Client: My target is an IPExxxVDY family protein from Flavobacteriia, possibly just one domain: MQLLTFDFEDDYSLIGIHSTEEDYKLAYLLNKHLKTKFNRCKQHLDFKNSNAEFPLFEYKDEHNFMNYYLINNKHIQYVNSNEMGGLFGGNYSTTSYLIPEKKNVDFFLKIEGGDHENYIQKTINNLKKINQIITSYSIELNTLKTKDHLIF

My starting minibinder has 92 residues: MRYKSREEKAEEAEEKLEELKEEFGAENPQEVYRALLREGIAIGRAMRANPEKSEEYRAQLFEIVNLARMLKGFGVEKTEEYYEFMAFIRSN

Computed backbone of the complex, before any changes:
């Protein structure tokens, strides 16, 4: 019996972003101000046994050999009682979080490949130039309980 | 569906490893790692010698960076090839 065949390493950097903008507008602002080329991924992050979907955008930085992902932390679902078989009358909404222990984070920026650790502060400094970003900061991965949700 | 469980990612990595073993004629992840990085070093030298084709070579180097990162999951040890390759990647 094999004990271990593949062991994941946390070989990426993570930045939390607070912004009230919609994801597509934030991606546009990143592309405009930081000269990135974020494009919406065709498929959202989703999970078995959950209706929650988390959109993301990808930027492949071939010059620095890094991948960037802008990832929604929130999914808001609006439900009509007829669609749910009548458990709750009327319309209501629920909010799901990709990383529930970080509810104050609106978007994650995941940076992997290359020399990603050395780009964290530069990236945060560049994010501060965008007025629509309220704040941004580096997230220590060892403080996350649900970081497996960032495997894709 | 974009999310992949840890098991699904491991299976993808194992399938890619087997492809690389066949490509390089290697028998284990460590041999693949060394061979892949040697290829990366050669491509880096070609890029320096042909700066007008830099974008083509960067795309190939990027693929090698991604594959090398995947191979870390199989417990490969860093070798002289790794340090030489990463020095090039960082100085770029």

Where does it sit?

Consultant: Largely on target loops, around Phe6 to Asp11, Gln43 to Phe47, Glu112 to Asp115 and the C-terminus, plus the stretch from Lys60 to Asn67. Every structure and effect here is predicted, with no measurements behind it. Each round is compared with the template, the best design so far.

Client: Take F62Y. In binder helix 3, Phe62 lies against target Lys60, Glu62 and Phe65 to Asn67. How would binding shift?

Consultant: It would probably strengthen. Tyr62 keeps most of that packing, reaches target Asp61 and hydrogen-bonds to target Asn67, as binder Asn66 now does too. A ring with a hydroxyl seems to suit this partly polar patch. This becomes the template.

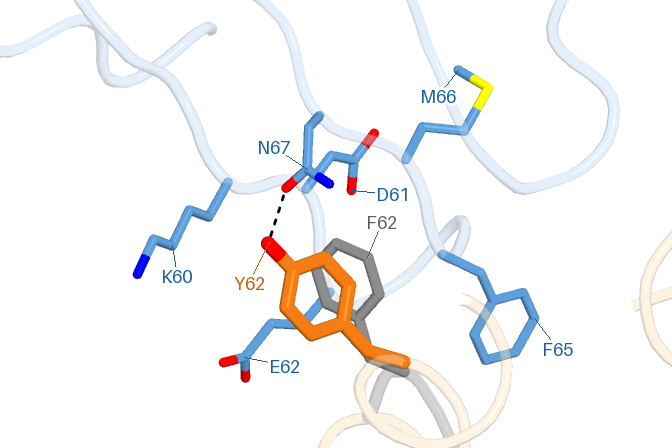
F62Y beside target Lys60, Phe65 and Asn67, with the old side chain gray, the new one orange and target residues blue. Each close-up shows one of several predicted models, with close polar atoms joined by dashes; only those that persist from model to model count as bonds in the text.

Client: Is K4A+R69N something I'd regret ordering? Binder Lys4, in the opening loop, grazes target Ile151, while Arg69 in helix 3 touches target Asp11 and pairs with Glu112.

Consultant: Not really; predicted binding is unchanged, so the template stays. Ala4 still grazes target Ile151, and Asn69 only brushes target Asp11 and Gly113. The lost salt bridge may be worth little.

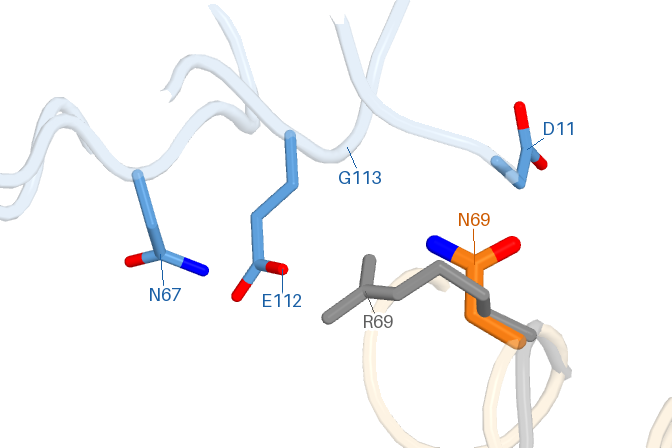
R69N with target Asp11, Glu112 and Gly113.

Client: Would K9H+E55D+G73L be a step backward? Binder Lys9, in helix 1, touches target Phe8 and Ile151 and bonds to Phe152's backbone. In helix 3, Glu55 hydrogen-bonds to target His63, and Gly73 to target Asp7, backbone to backbone.

Consultant: Yes, modelled binding worsens. His9 keeps only target Ile151, Asp55 and Leu73 have no steady contact, and packing on target Phe6 thins. Shorter side chains may fall short, or leucine may crowd the backbone bond; these can't be separated.

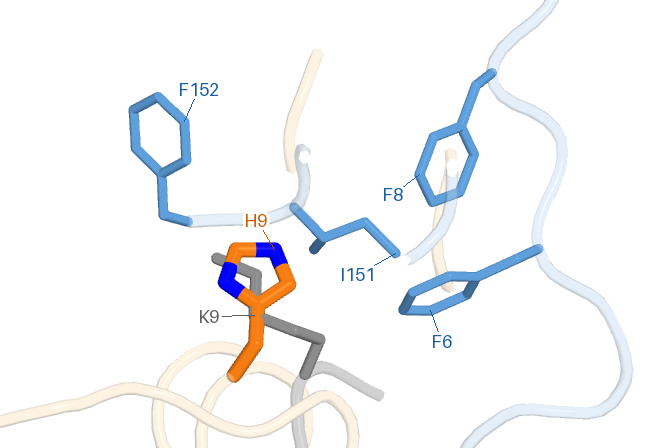
K9H with target Phe8, Ile151 and Phe152.

Client: What would you expect from Y3F+K72R? Binder Tyr3, in the opening loop, rests on target Phe47 and makes a backbone bond with Asp46. Lys72, in helix 3, touches target Glu9 and pairs with Asp11.

Consultant: Expect stronger binding, probably. Phe3 settles among target Gln43, His44, Leu45, Leu56 and Phe152, while Arg72 pairs with target Glu9. Shedding the hydroxyl may let the ring enter a greasier spot, though either replacement could be responsible. Both join the template.

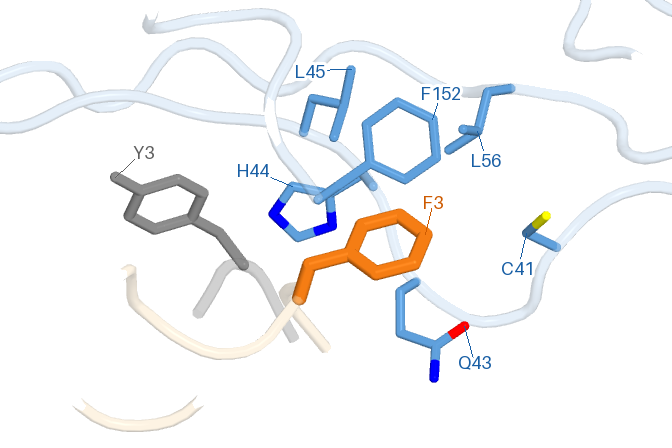
Y3F, with the old binder laid onto the new pose, near target Leu45, Leu56 and Phe152.

Client: How would binding shift with F3S+R6Y+L61Y? Binder Phe3 occupies that spot, Arg6 in helix 1 touches target Phe8 and pairs with Asp148, and Leu61 in helix 3 meets target Phe65.

Consultant: It would likely weaken sharply, and the binder moves. Ser3 touches only target Phe47, Tyr6 turns to target Ile151 and Phe6's backbone, and Tyr61 stays on target Phe65. Losing the Phe3 ring is a plausible cause, but it isn't isolated.

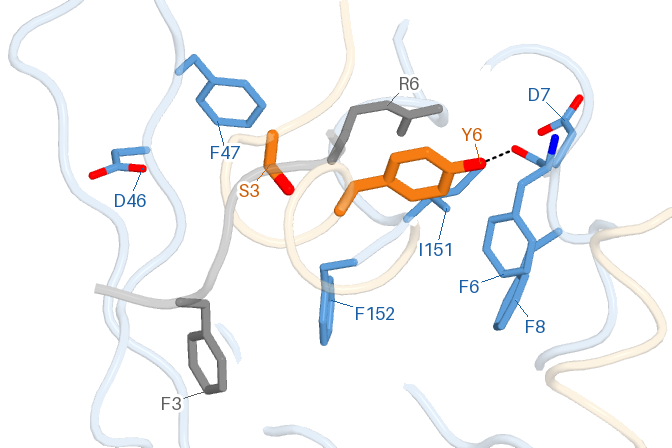
F3S+R6Y, with the old binder laid onto the new pose, near target Phe6, Phe47 and Ile151.

Client: Would I regret M1G+A13G+E14L? Binder Met1 touches target Lys42 and Gln43 and bonds through its backbone to His44. In helix 1, Ala13 meets target Phe6 and Glu14 skims target Leu4.

Consultant: Not really; computed binding is about level. Gly1 keeps the bonds to target His44, Gly13 loses its contact, and Leu14 just brushes target Leu3. Small effects could be cancelling. The template stays.

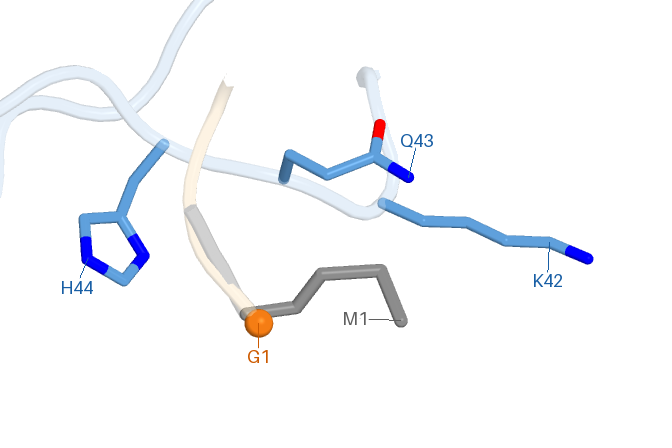
M1G with target Lys42, Gln43 and His44.

Client: Would M1G alone be a step backward, given binder Met1's packing on target Lys42 and Gln43?

Consultant: No, the prediction is more like standing still. That packing goes, but the bonds to target His44 persist. They use the binder's backbone, which likely makes the side chain expendable.

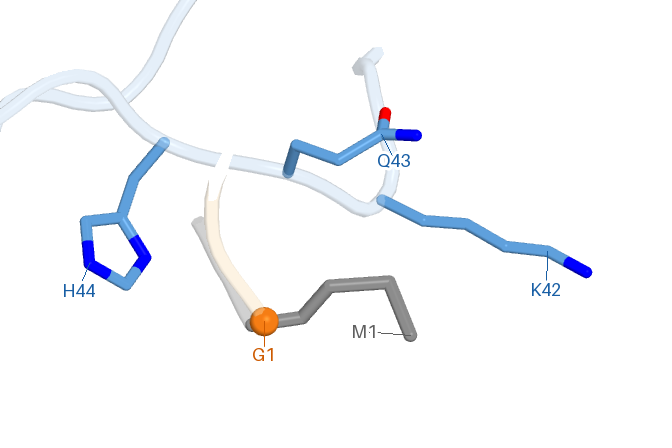
M1G on its own, beside target Lys42, Gln43 and His44.

Client: What would you expect from R6K+F74D? Binder Arg6 contacts target Phe8 and Asp148, and Phe74 in helix 3 leans on target Phe6.

Consultant: Expect weaker binding, likely. Lys6 pairs with target Glu9, which loses its bridge to binder Arg72. Asp74 leaves target Phe6 for Thr5, and binder Gly73 loses its backbone bond. A carboxylate is probably a poor substitute for ring packing, though Lys6 may share the blame.

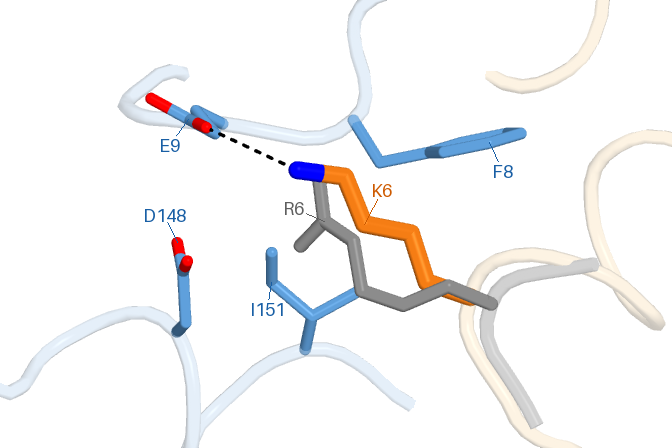
R6K with target Phe8, Glu9, Asp148 and Ile151.

Client: How would binding shift with R69K? Binder Arg69 now bridges target Asp11 and Glu112 and bonds to Asp11's backbone.

Consultant: It would probably not shift. Lys69 keeps the backbone bond and touches target Glu112, but forms neither salt bridge. Such pairs often gain little over contact with water, which may apply here.

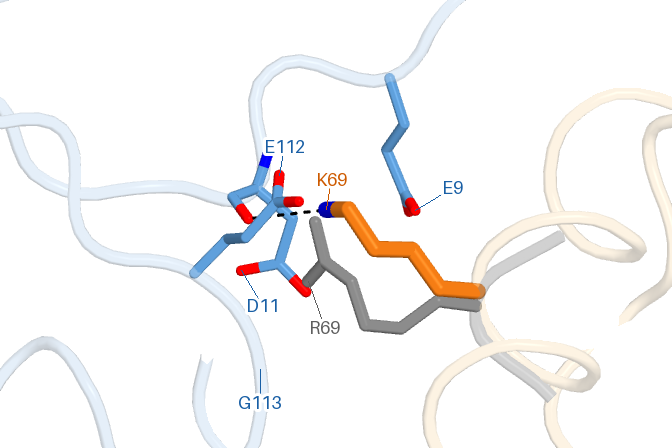
R69K with target Asp11 and Glu112.

Client: Would I regret E14L+R58M+R69K? Binder Glu14 skims target Leu4, and Arg69 has its two bridges. Arg58, in helix 3, lies on target His63 and Phe65 and bonds to His63's backbone.

Consultant: Probably; predicted binding gets much worse. Leu14 packs against target Leu4 and Lys69 pairs with target Glu112. Met58 keeps the packing but loses the hydrogen bond, and binder Glu55 and Tyr62 shed contacts too. Since the other two replacements appeared in neutral rounds, R58M is the main suspect.

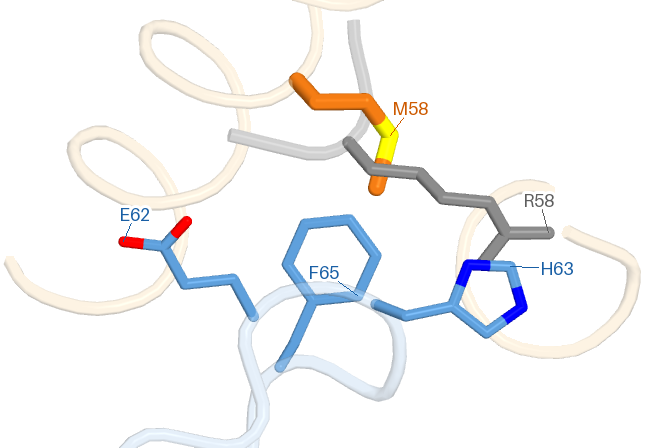
R58M with target Glu62, His63 and Phe65.

Client: Would Y62Q be a step backward? Binder Tyr62 covers target Lys60 to Glu62 and Phe65, and bonds to Asn67.

Consultant: Yes, modelled binding worsens greatly. Gln62 retains only target Phe65. With phenylalanine workable and tyrosine better, the broad ring seems essential, and polarity alone can't replace it.

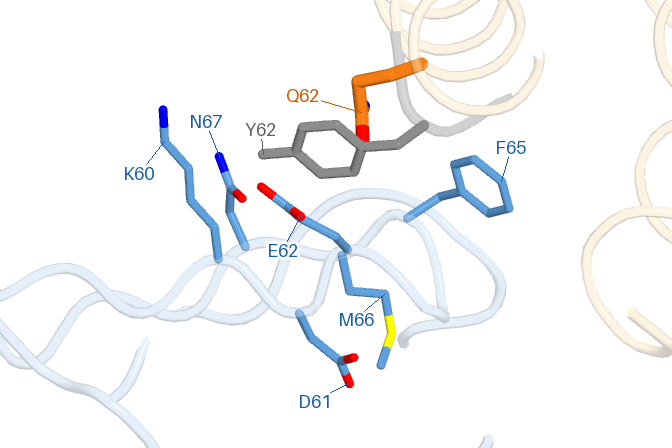
Y62Q with target Lys60, Phe65 and Asn67.

Client: What would you expect from M86R+I89V+R90F, all in binder helix 4? Met86 grazes target Gly114, Ile89 touches target Phe65 and Gly114, and Arg90 pairs with target Asp115.

Consultant: Expect much weaker binding, likely, with the binder displaced. Arg86 takes over the bridge to target Asp115, Val89 keeps only target Phe65, and Phe90 lies on target Gly114 and Asp115. Reshaping this face may disturb the fit, since even distant binder Phe3 loses contacts, but no single cause stands out.

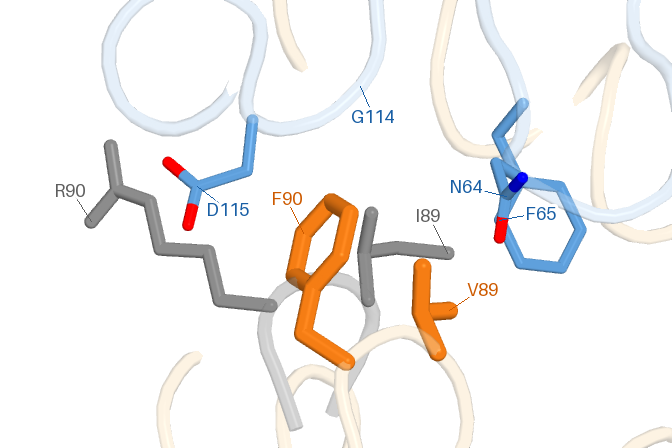
I89V+R90F with target Phe65, Gly114 and Asp115.

Client: How would binding shift with R2P? Binder Arg2, in the opening loop, only brushes target Gln43, His44 and Asp46.

Consultant: It would probably stay put. Pro2 sits against target His44 and Asp46, apparently accommodated without adding much. The template stays.

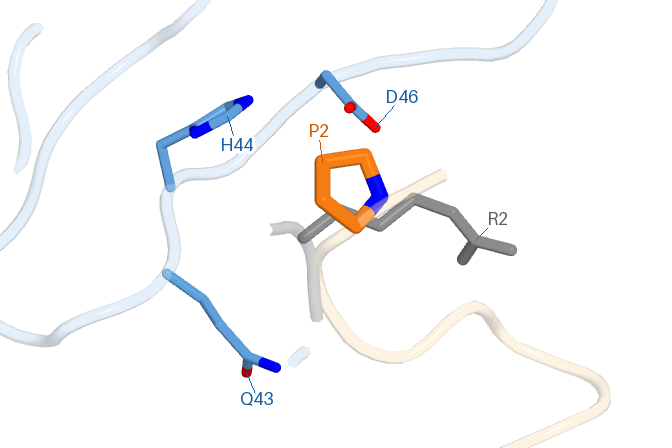
R2P with target Gln43, His44 and Asp46.

Client: Would I regret R6P? Binder Arg6 has its contact with target Phe8 and its bridge to Asp148.

Consultant: Not really; predicted binding is unchanged. Pro6 still touches target Phe8, and proline is often tolerated near a helix's start. The bridge looks dispensable, so losing it probably doesn't explain the earlier setbacks involving R6Y and R6K.

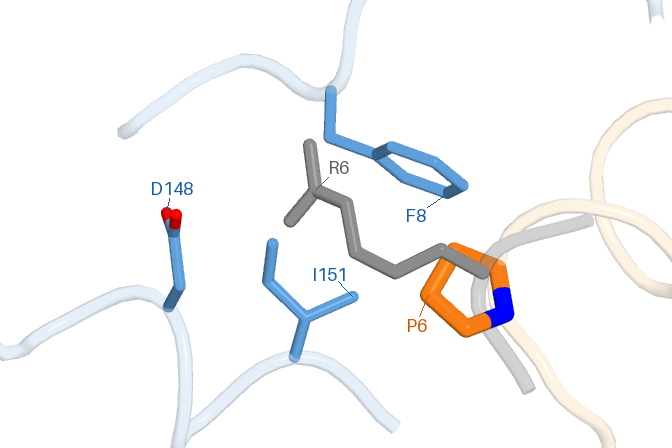
R6P with target Phe8, Asp148 and Ile151.

Client: Would M1G+E14L+R69A be a step backward? Binder Met1 touches target Lys42 to His44, Glu14 skims target Leu4, and Arg69 bridges target Asp11 and Glu112.

Consultant: No, a predicted step forward, and the new template. Gly1 keeps its bonds to target His44, Ala69 barely reaches target Glu9, and both Leu14 and binder Phe74 pack on target Leu4. That hydrophobic cluster may help, but E14L has also appeared without a gain, so the credit belongs to the combination.

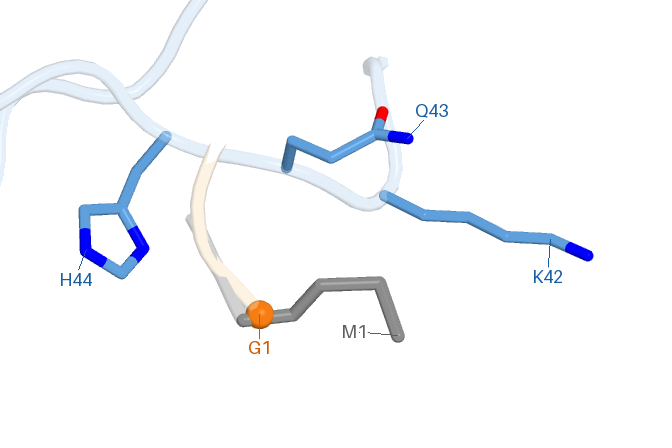
M1G, from this combination, with target Lys42, Gln43 and His44.

Client: What would you expect from A26V+A42R+M86L? Binder Ala26, in a loop, and Ala42, in helix 2, have no steady target contact. Met86 grazes target Gly114.

Consultant: Expect weaker binding, likely. Val26 and Arg42 remain off the target, and Leu86 still grazes target Gly114. Binder Arg72 loses a bridge to target Asp11, but the replaced residues' own contacts don't explain the drop.

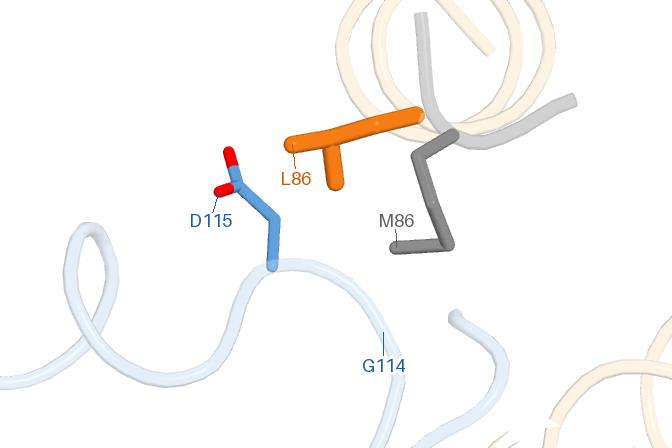
M86L with target Gly114 and Asp115.

Client: How would binding shift with E23K+A26V+M86L? Binder Glu23, in helix 1, is clear of the target like Ala26, and Met86 is just touching target Gly114.

Consultant: It would likely weaken considerably. The new residues' contacts are no different, yet binder Arg2 and Arg72 lose bridges to target Asp46 and Asp11. An indirect effect on the binder's shape is possible.

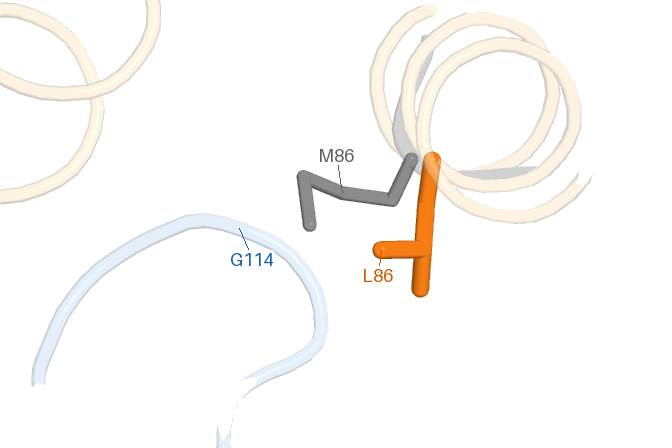
M86L beside target Gly114.

Client: Would I regret R48K+M86L? Binder Arg48, in helix 2, makes no steady target contact, and Met86 has that light touch on target Gly114.

Consultant: Not really; computed binding holds level, and the template stays. Neither new residue holds a target contact. M86L thus looks tolerable, which points to the shared A26V in the previous two rounds, without clearing A42R or E23K.

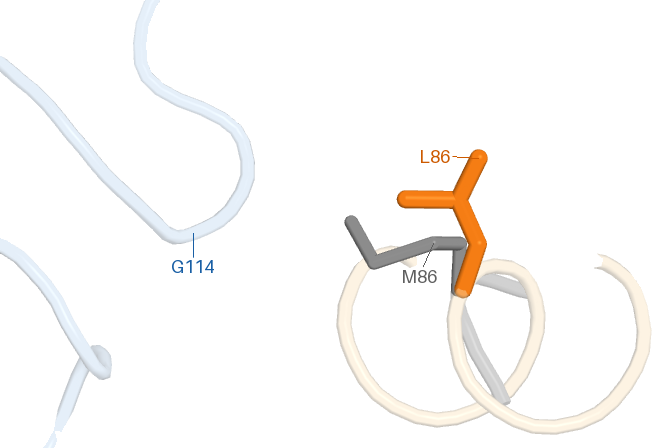
M86L, from this pair, beside target Gly114.

Client: Which design comes out best overall?

Consultant: The one carrying M1G+Y3F+E14L+F62Y+R69A+K72R, predicted to bind far better than the start, with a confidently modelled interface: GRFKSREEKAEEALEKLEELKEEFGAENPQEVYRALLREGIAIGRAMRANPEKSEEYRAQLYEIVNLAAMLRGFGVEKTEEYYEFMAFIRSN

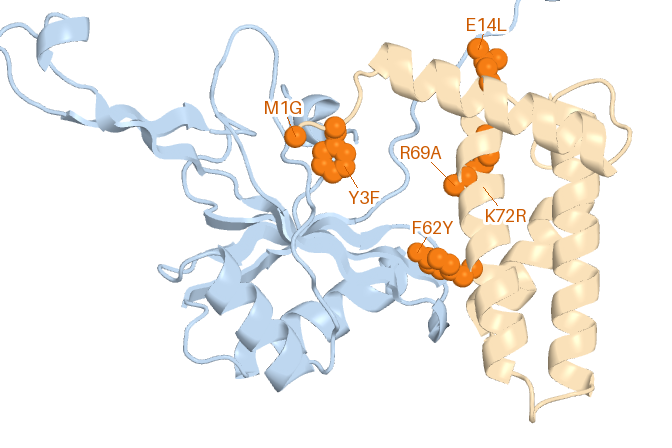
The final complex, with the target pale blue, the binder pale orange and side chains that differ from the start as orange spheres.

Client: So what does this target want from a binder?

Consultant: The predictions most clearly favor tyrosine at binder position 62, its ring spread over target Lys60 to Phe65 with a hydrogen bond to Asn67. From combined replacements, they also favor binder Phe3 against target Leu45, Leu56 and Phe152, and hydrophobic Leu14 and Phe74 over target Leu4 and, for Phe74, Phe6.

The favored polar contacts are binder Arg58 and Glu55 to target His63, Lys9 to target Phe152's backbone, Arg72 to target Glu9 and Asp11, and Gly73's backbone to target Asp7. Binder Ile89 and Arg90 look worth keeping beside target Gly114 and Asp115. Binder positions 1, 2, 6 and 69 appear more forgiving, and the salt bridges at 6 and 69 optional.

Above all, the predictions argue against losing the ring at binder position 62. Less certainly, they disfavor serine at 3, methionine at 58, aspartate at 74 and valine at 26, even though that last position makes no steady contact with the target.